# Substitutions in a minibinder against a DUF4166 domain-containing protein

The target is a DUF4166 domain-containing protein from Stappiaceae.

Target sequence: MPRTLYQTILGPELDKVPVEIRRMHSFARVAQGTADVIRGSSWGARLVCRLAKLPEARTGVPVETSFEPIAGGERWTRRFDGQPFQTDMMAGKGEAYPCMLERLGPFLFKMQVTASEQGIDITPAEVSLGPLSLPLCLAPRAVGRERVVNGRYSFSVEVTFPLIGKVFGYNGRLEPAVLIDDAETV

Starting minibinder: RRRRRRDDDDEFDDEEVYANARQFWMIFAMSGSPRAQRLARRLGRLLERGQREGFDIDEYEEVIAEAFR

All structures and binding changes here are computed, and none has been checked by experiment.

## Step 1: R2N and S31F

R2N with S31F is strongly disfavored by the calculation, so the starting design remains the parent sequence. The variant cannot be placed reliably on the target. Binder Arg2 has no lasting contact to lose, but Ser31, in helix 1, rests against target Leu129 and hydrogen bonds to its backbone. Phenylalanine removes the hydroxyl and probably crowds that loop, making it the likelier cause.

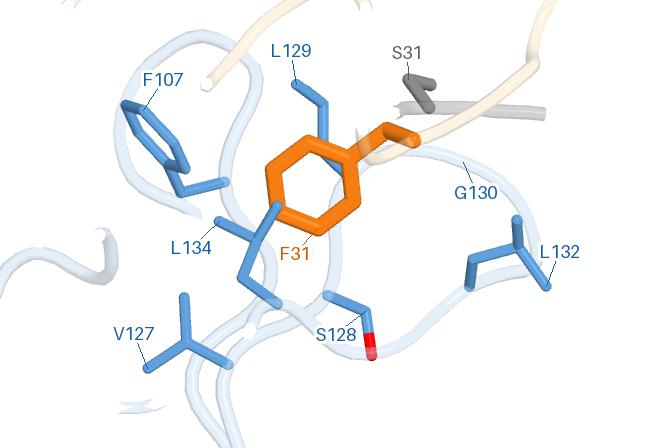
S31F overlaid on the parent's pose near target Leu129, Leu132 and Leu134, with the old side chain gray, the new one orange and target residues blue. In every panel, a dashed line is a polar contact in that particular model; only those that persist from model to model count as bonds in the text.

## Step 2: E16L and F68W

Predicted affinity is much lower with E16L and F68W. The pair yields no dependable pose and is dropped. In the parent, Glu16 in helix 1 hydrogen bonds to the backbone of target Trp43, while Phe68 in helix 3 sits against target Ala52, Gly105 and Pro106. Leucine cannot make that side-chain bond and tryptophan may be too bulky, but this step cannot separate the two effects.

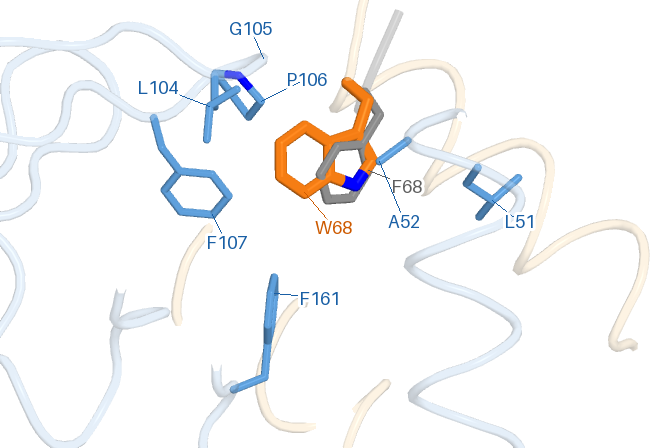
F68W beside target Leu51, Ala52, Gly105 and Pro106.

## Step 3: D10E and M30A

D10E with M30A is computed to be favorable, and both enter the parent sequence. In binder strand 2, Asp10 makes no steady contact, whereas the longer Glu10 just reaches target Trp43 and Arg46. In helix 1, Met30 lies against target Pro135 and Leu138, while Ala30 only grazes Leu132, Leu134 and Leu138.

An acid nearer Arg46 could help, as could less bulk at position 30. Neither is isolated, and the gain comes despite binder Arg6 approaching the like charge of target Arg50.

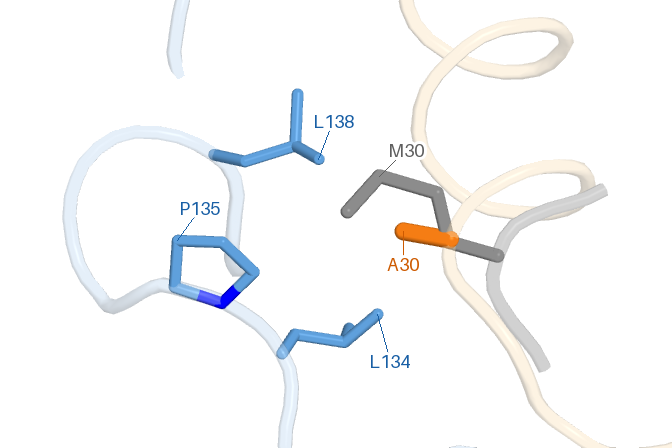
M30A near target Leu134, Pro135 and Leu138.

## Step 4: S31L and A67L

S31L and A67L are predicted to be severely deleterious and are discarded. No credible complex emerges. Binder Ala67, in helix 3, only brushes target Pro106, and leucine may not fit there. Ser31 again gives up its hydrogen bond to target Leu129 for a larger hydrophobic group. Together with step 1, this suggests that position 31 needs to stay small or polar, although neither test changes it alone.

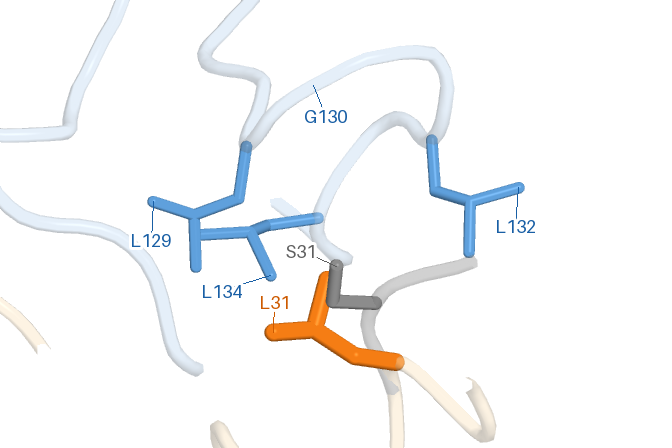
S31L beside target Leu129, Gly130, Leu132 and Leu134.

## Step 5: I57L and E62A

The calculation finds I57L with E62A neutral, so the parent stays. Both substitutions are in binder helix 3. Leu57 meets target Trp43 just as Ile57 does, and position 62 has no persistent contact as either glutamate or alanine. Binder Ala36 picks up target Leu129 without a clear benefit.

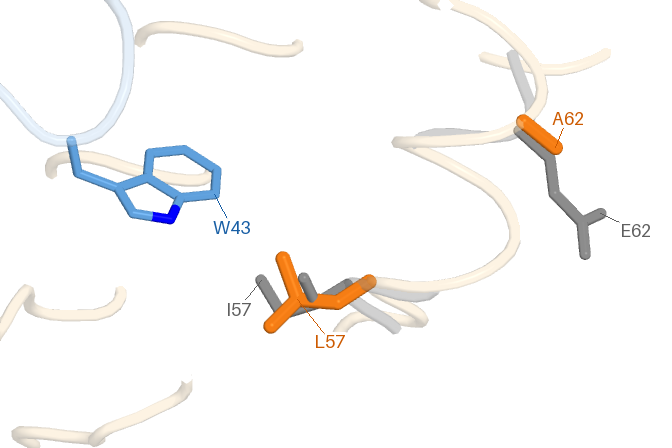
I57L and E62A, shown with target Trp43.

## Step 6: E11Q and I27E

E11Q with I27E is expected to hurt badly and is not kept. The binding mode becomes uncertain. Binder Glu11 has no regular target contact, but Ile27 in helix 1 nestles among target Phe107, Leu134, Leu138 and Phe161. Burying a carboxylate there would mean stripping its water without supplying a countercharge, which is the most plausible explanation.

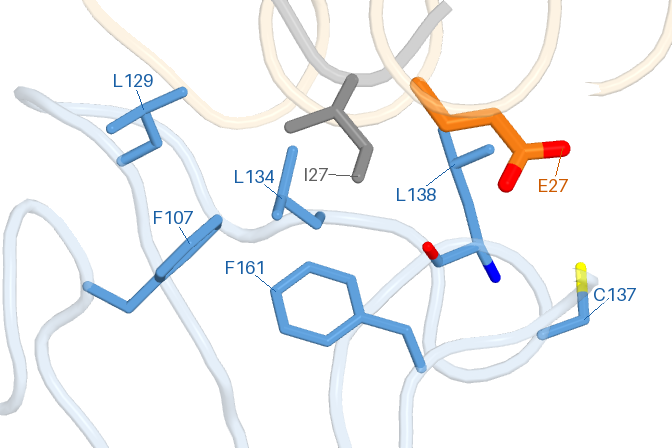
I27E overlaid on the parent's pose among target Phe107, Leu134, Leu138 and Phe161.

## Step 7: A19R and Y60I

Predicted affinity is much higher with A19R and Y60I, and this variant becomes the parent sequence. In helix 1, Ala19 hardly reaches target Leu163, while Arg19 lies against it, presumably using the hydrocarbon part of its side chain. In helix 3, Tyr60 contacts target Trp43 and Leu47, and the smaller Ile60 keeps only Trp43.

Elsewhere, binder Phe12 gains target Arg46, Glu16 meets target Ser42, and Asn20 hydrogen bonds to that serine. Binder Arg6 leaves target Arg50, while Ile27 and Ile64 lose target Leu138 and Leu51, respectively. The binder may be settling into a better position, and the credit belongs to the pair.

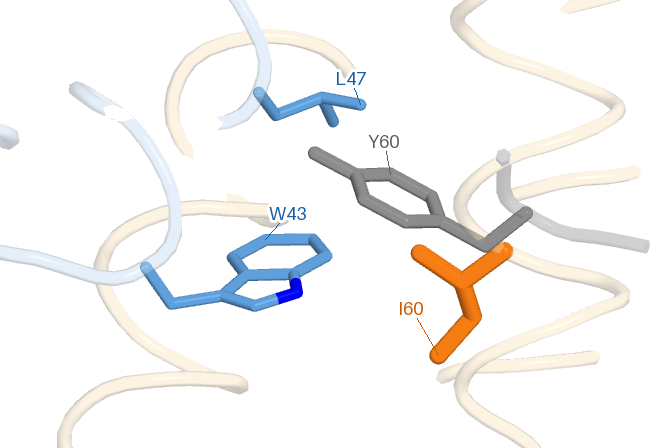
Y60I next to target Trp43 and Leu47.

## Step 8: I27M and I57L

I27M with I57L leaves predicted affinity about level, so neither is adopted. Binder Met27 keeps isoleucine's contacts with target Phe107, Leu134 and Phe161 and adds Leu138, while binder Phe24 loses Phe161. Leu57 again stands in for isoleucine at target Trp43. These surfaces appear to accept hydrophobic side chains of similar size.

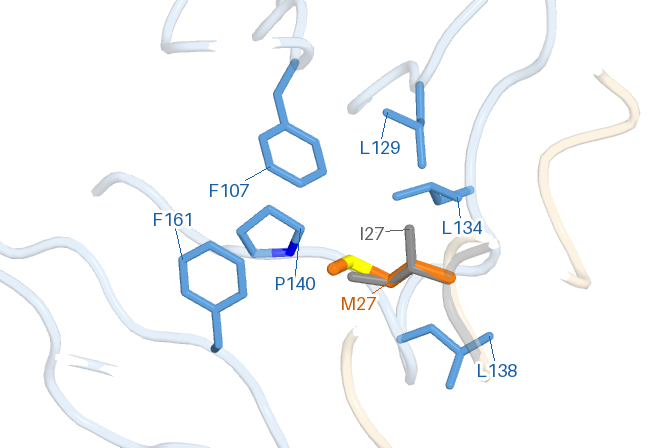
I27M among target Phe107, Leu134, Leu138 and Phe161.

## Step 9: R5N and Q23I

R5N and Q23I are predicted to be neutral and are left behind. In strand 1, Asn5 loses the faint contact Arg5 has with target Trp43. In helix 1, Gln23 hydrogen bonds to the backbones of target Leu138 and Leu163 and touches Phe161, Leu163 and Ile164. Ile23 forfeits the bonds but fits against Leu138, Pro162, Leu163 and Ile164, so hydrophobic contact may make up the difference.

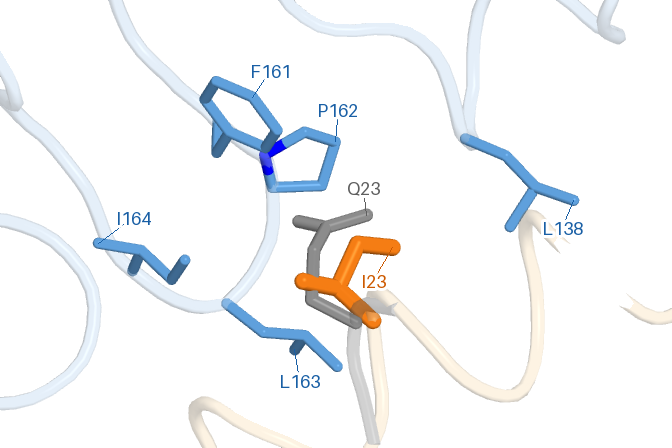
Q23I near target Leu138, Pro162, Leu163 and Ile164.

## Step 10: E10Q and A21H

E10Q with A21H is computed to be unfavorable, and the parent stands. Binder Glu10 forms a salt bridge with target Arg46, which uncharged Gln10 can only lean against. His21, in helix 1, touches target Trp43 as Ala21 does, but with more bulk.

Binder Val17 loses target Trp43 as Ile64 gains it, Asn20 loses its bond to the target Leu163 backbone, and Phe24 loses target Phe161. The missing charge, a shift forced by histidine, or both could be responsible.

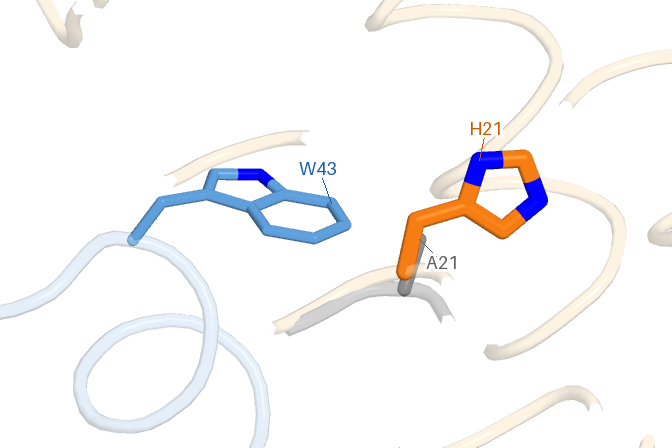
A21H beside target Trp43.

## Step 11: E16L and R22K

Predicted affinity hardly moves with E16L and R22K, which are not retained. Binder Leu16 stays against target Ser42 but lacks glutamate's bond to the Trp43 backbone. Lys22, in helix 1, meets target Leu163 more fully than Arg22, while binder Asn20 loses its bond to that residue's backbone. Tolerance of Leu16 here points toward F68W as the problem in step 2, although the parent has since changed.

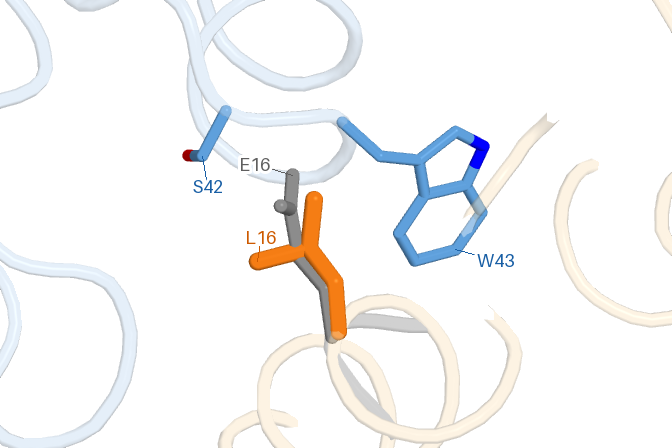
E16L beside target Ser42 and Trp43.

## Step 12: I27M and S33G

The calculation has no real preference for I27M with S33G, so the parent is unchanged. Binder Met27 contacts target Phe107, Leu134 and Phe161, as isoleucine does, and Phe24 again loses Phe161. In a binder loop, Gly33 gives up the marginal contact between Ser33 and target Pro131, which seems to matter little.

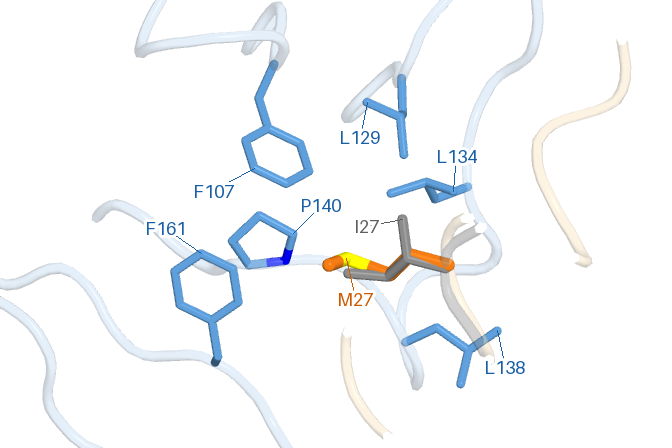
I27M with target Phe107, Leu129, Leu134 and Phe161.

## Step 13: E16Q and I64P

E16Q with I64P is computed to be neutral and is set aside. Binder Gln16 preserves both the target Ser42 contact and the Trp43 backbone bond, which evidently needs no charge. Pro64 touches target Leu47 as Ile64 does, though proline usually strains a helix. Binder Val17 loses target Trp43, Arg19 loses target Leu163, and Asn20 loses its bond to the Leu163 backbone. The contacts do not explain why this costs so little.

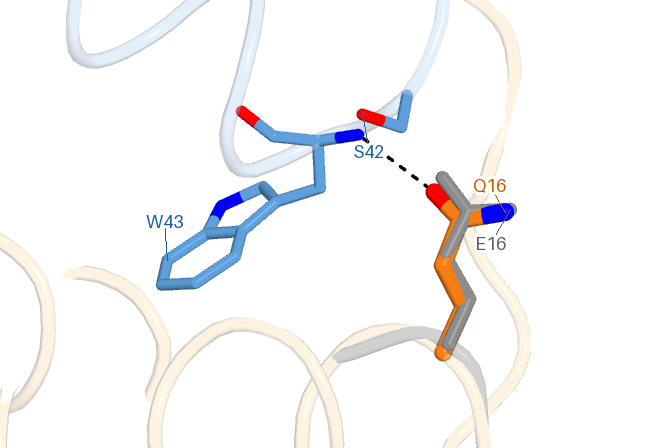
E16Q next to target Ser42 and Trp43.

## Step 14: A21I and I27V

A21I and I27V are expected neither to help nor to hurt, and the parent carries on. Binder Ile21 keeps alanine's contact with target Trp43, so some extra bulk is acceptable there. Val27 holds target Phe107 and Leu134 and trades Phe161 for Leu138. Binder Asn20 loses its bond to target Ser42, and Phe24 and Ile60 lose target Phe161 and Trp43, respectively. Preserved hydrophobic character at both positions may explain the tolerance.

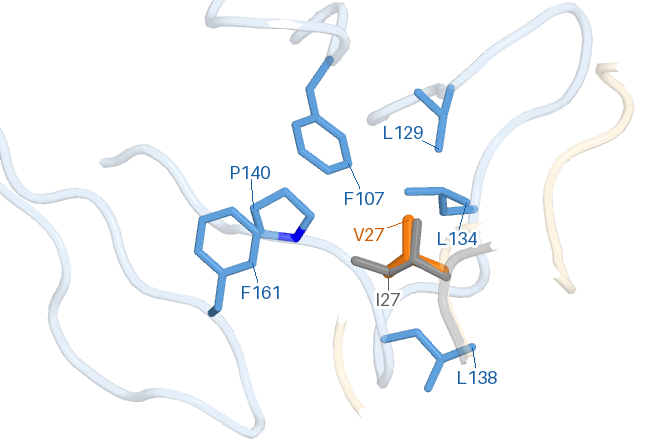
I27V among target Phe107, Leu134, Leu138 and Phe161.

## Step 15: R4Y and I27M

R4Y with I27M is favored by the calculation, and both join the parent sequence. Position 4, in binder strand 1, has no stable target contact as arginine or tyrosine. Met27 keeps target Phe107, Leu134 and Phe161 and also reaches Pro140.

Binder Ser31 gains a backbone-to-backbone hydrogen bond with target Leu132, while Glu10 and Arg22 settle against target Arg46 and Leu163. Binder Phe12, Phe24 and Ile57 lose target Arg46, Phe161 and Trp43, respectively. Since I27M appears in two neutral pairs, methionine alone is a weak explanation. Tyr4 may act indirectly, but the contacts do not show how.

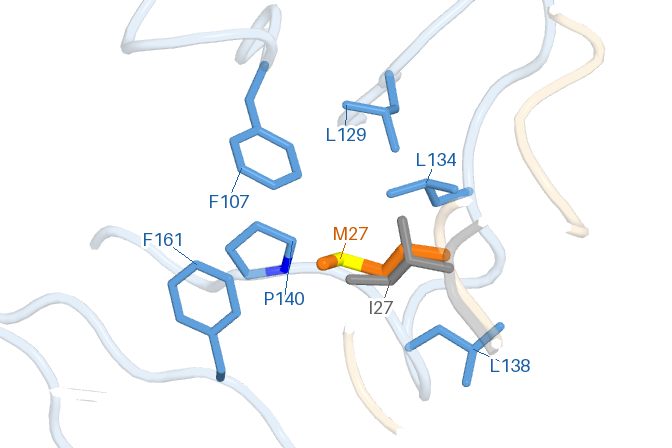
I27M near target Phe107, Leu134, Pro140 and Phe161.

## Step 16: V17A and M26K

Predicted affinity falls sharply with V17A and M26K, and both are rejected. The variant has no well-defined pose. In the parent's helix 1, Val17 only skims target Trp43, while Met26 lies against target Leu138. Lysine would put a charge beside that hydrophobic residue, and alanine might weaken the binder's own core. Either could contribute.

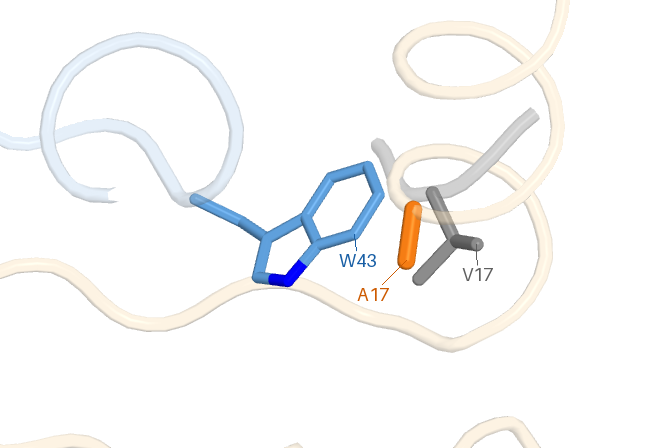
V17A overlaid on the parent's pose near target Trp43.

## Step 17: A21N and Q23R

A21N with Q23R is computed to be highly unfavorable, so the parent is kept. Again no trustworthy complex is found. Binder Ala21 faces target Trp43, and asparagine is both more polar and a poorer helix former. Gln23 bonds to the target Leu138 and Leu163 backbones amid hydrophobic side chains. Since isoleucine is tolerated at 23, arginine's charge or length is a likelier problem than losing those bonds, though the two substitutions are not separated.

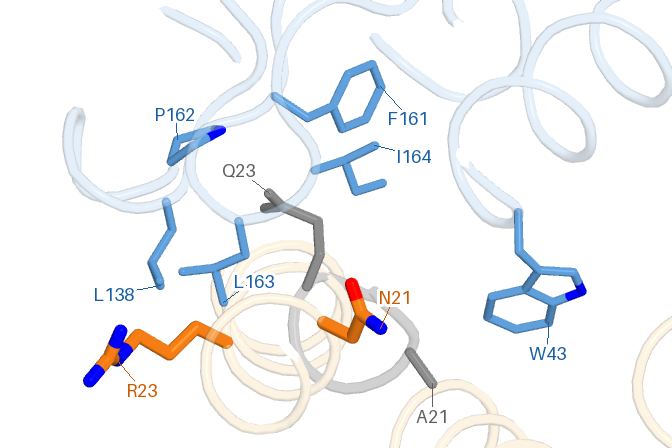
Q23R and A21N overlaid on the parent's pose near target Trp43, Leu138, Phe161 and Leu163.

## The final design and what the target wants

The best design overall comes from step 15 and carries R4Y, D10E, A19R, I27M, M30A and Y60I. Its predicted affinity is much higher than the starting design's, and its interface is modelled with confidence.

Final minibinder: RRRYRRDDDEEFDDEEVYRNARQFWMMFAASGSPRAQRLARRLGRLLERGQREGFDIDEIEEVIAEAFR

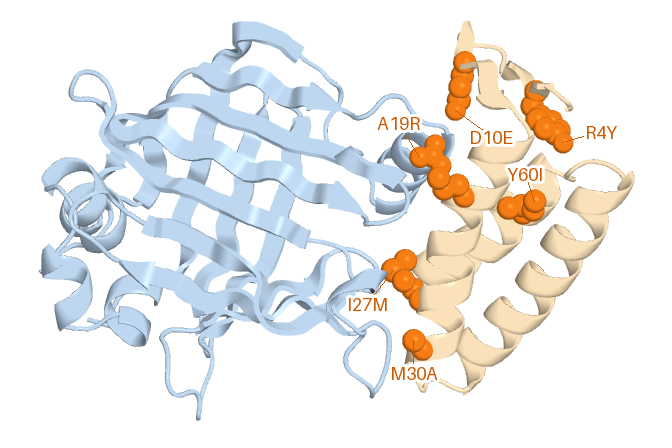
The final complex, with the target pale blue, the binder pale orange and side chains that differ from the start as orange spheres.

The predictions favor a hydrophobic face on binder helix 1. Phe24 covers target Val48 and Ile164, Met26 covers Leu138, and Phe28 covers Leu129. Position 27 takes methionine, isoleucine or valine against target Phe107 and Leu134. Target Trp43 is surrounded by binder Phe12, Ala21 and Ile60, with isoleucine also tolerated at 21. Along helix 3, Ile64, Ala65 and Phe68 cover target Leu47, Leu51, Ala52 and Pro106.

The favored polar residues have specific partners. Binder Ser31 fits the target loop at Leu129 and Leu132, Asn20 bonds to target Ser42 and the Gly44 and Leu163 backbones, and acids at 10 and 61 face target Arg46 and Arg50. Long side chains at 19 and 22 reach target Leu163. Glu16 and Gln23 also bond to the target backbone, but both accept aliphatic replacements.

The calculations argue against charge at binder positions 23, 26 and 27, large hydrophobic groups at 31, polar residues at 21, removing the acid at 10, and extra bulk at 67 or 68. Each of these cautions is inferred from paired substitutions.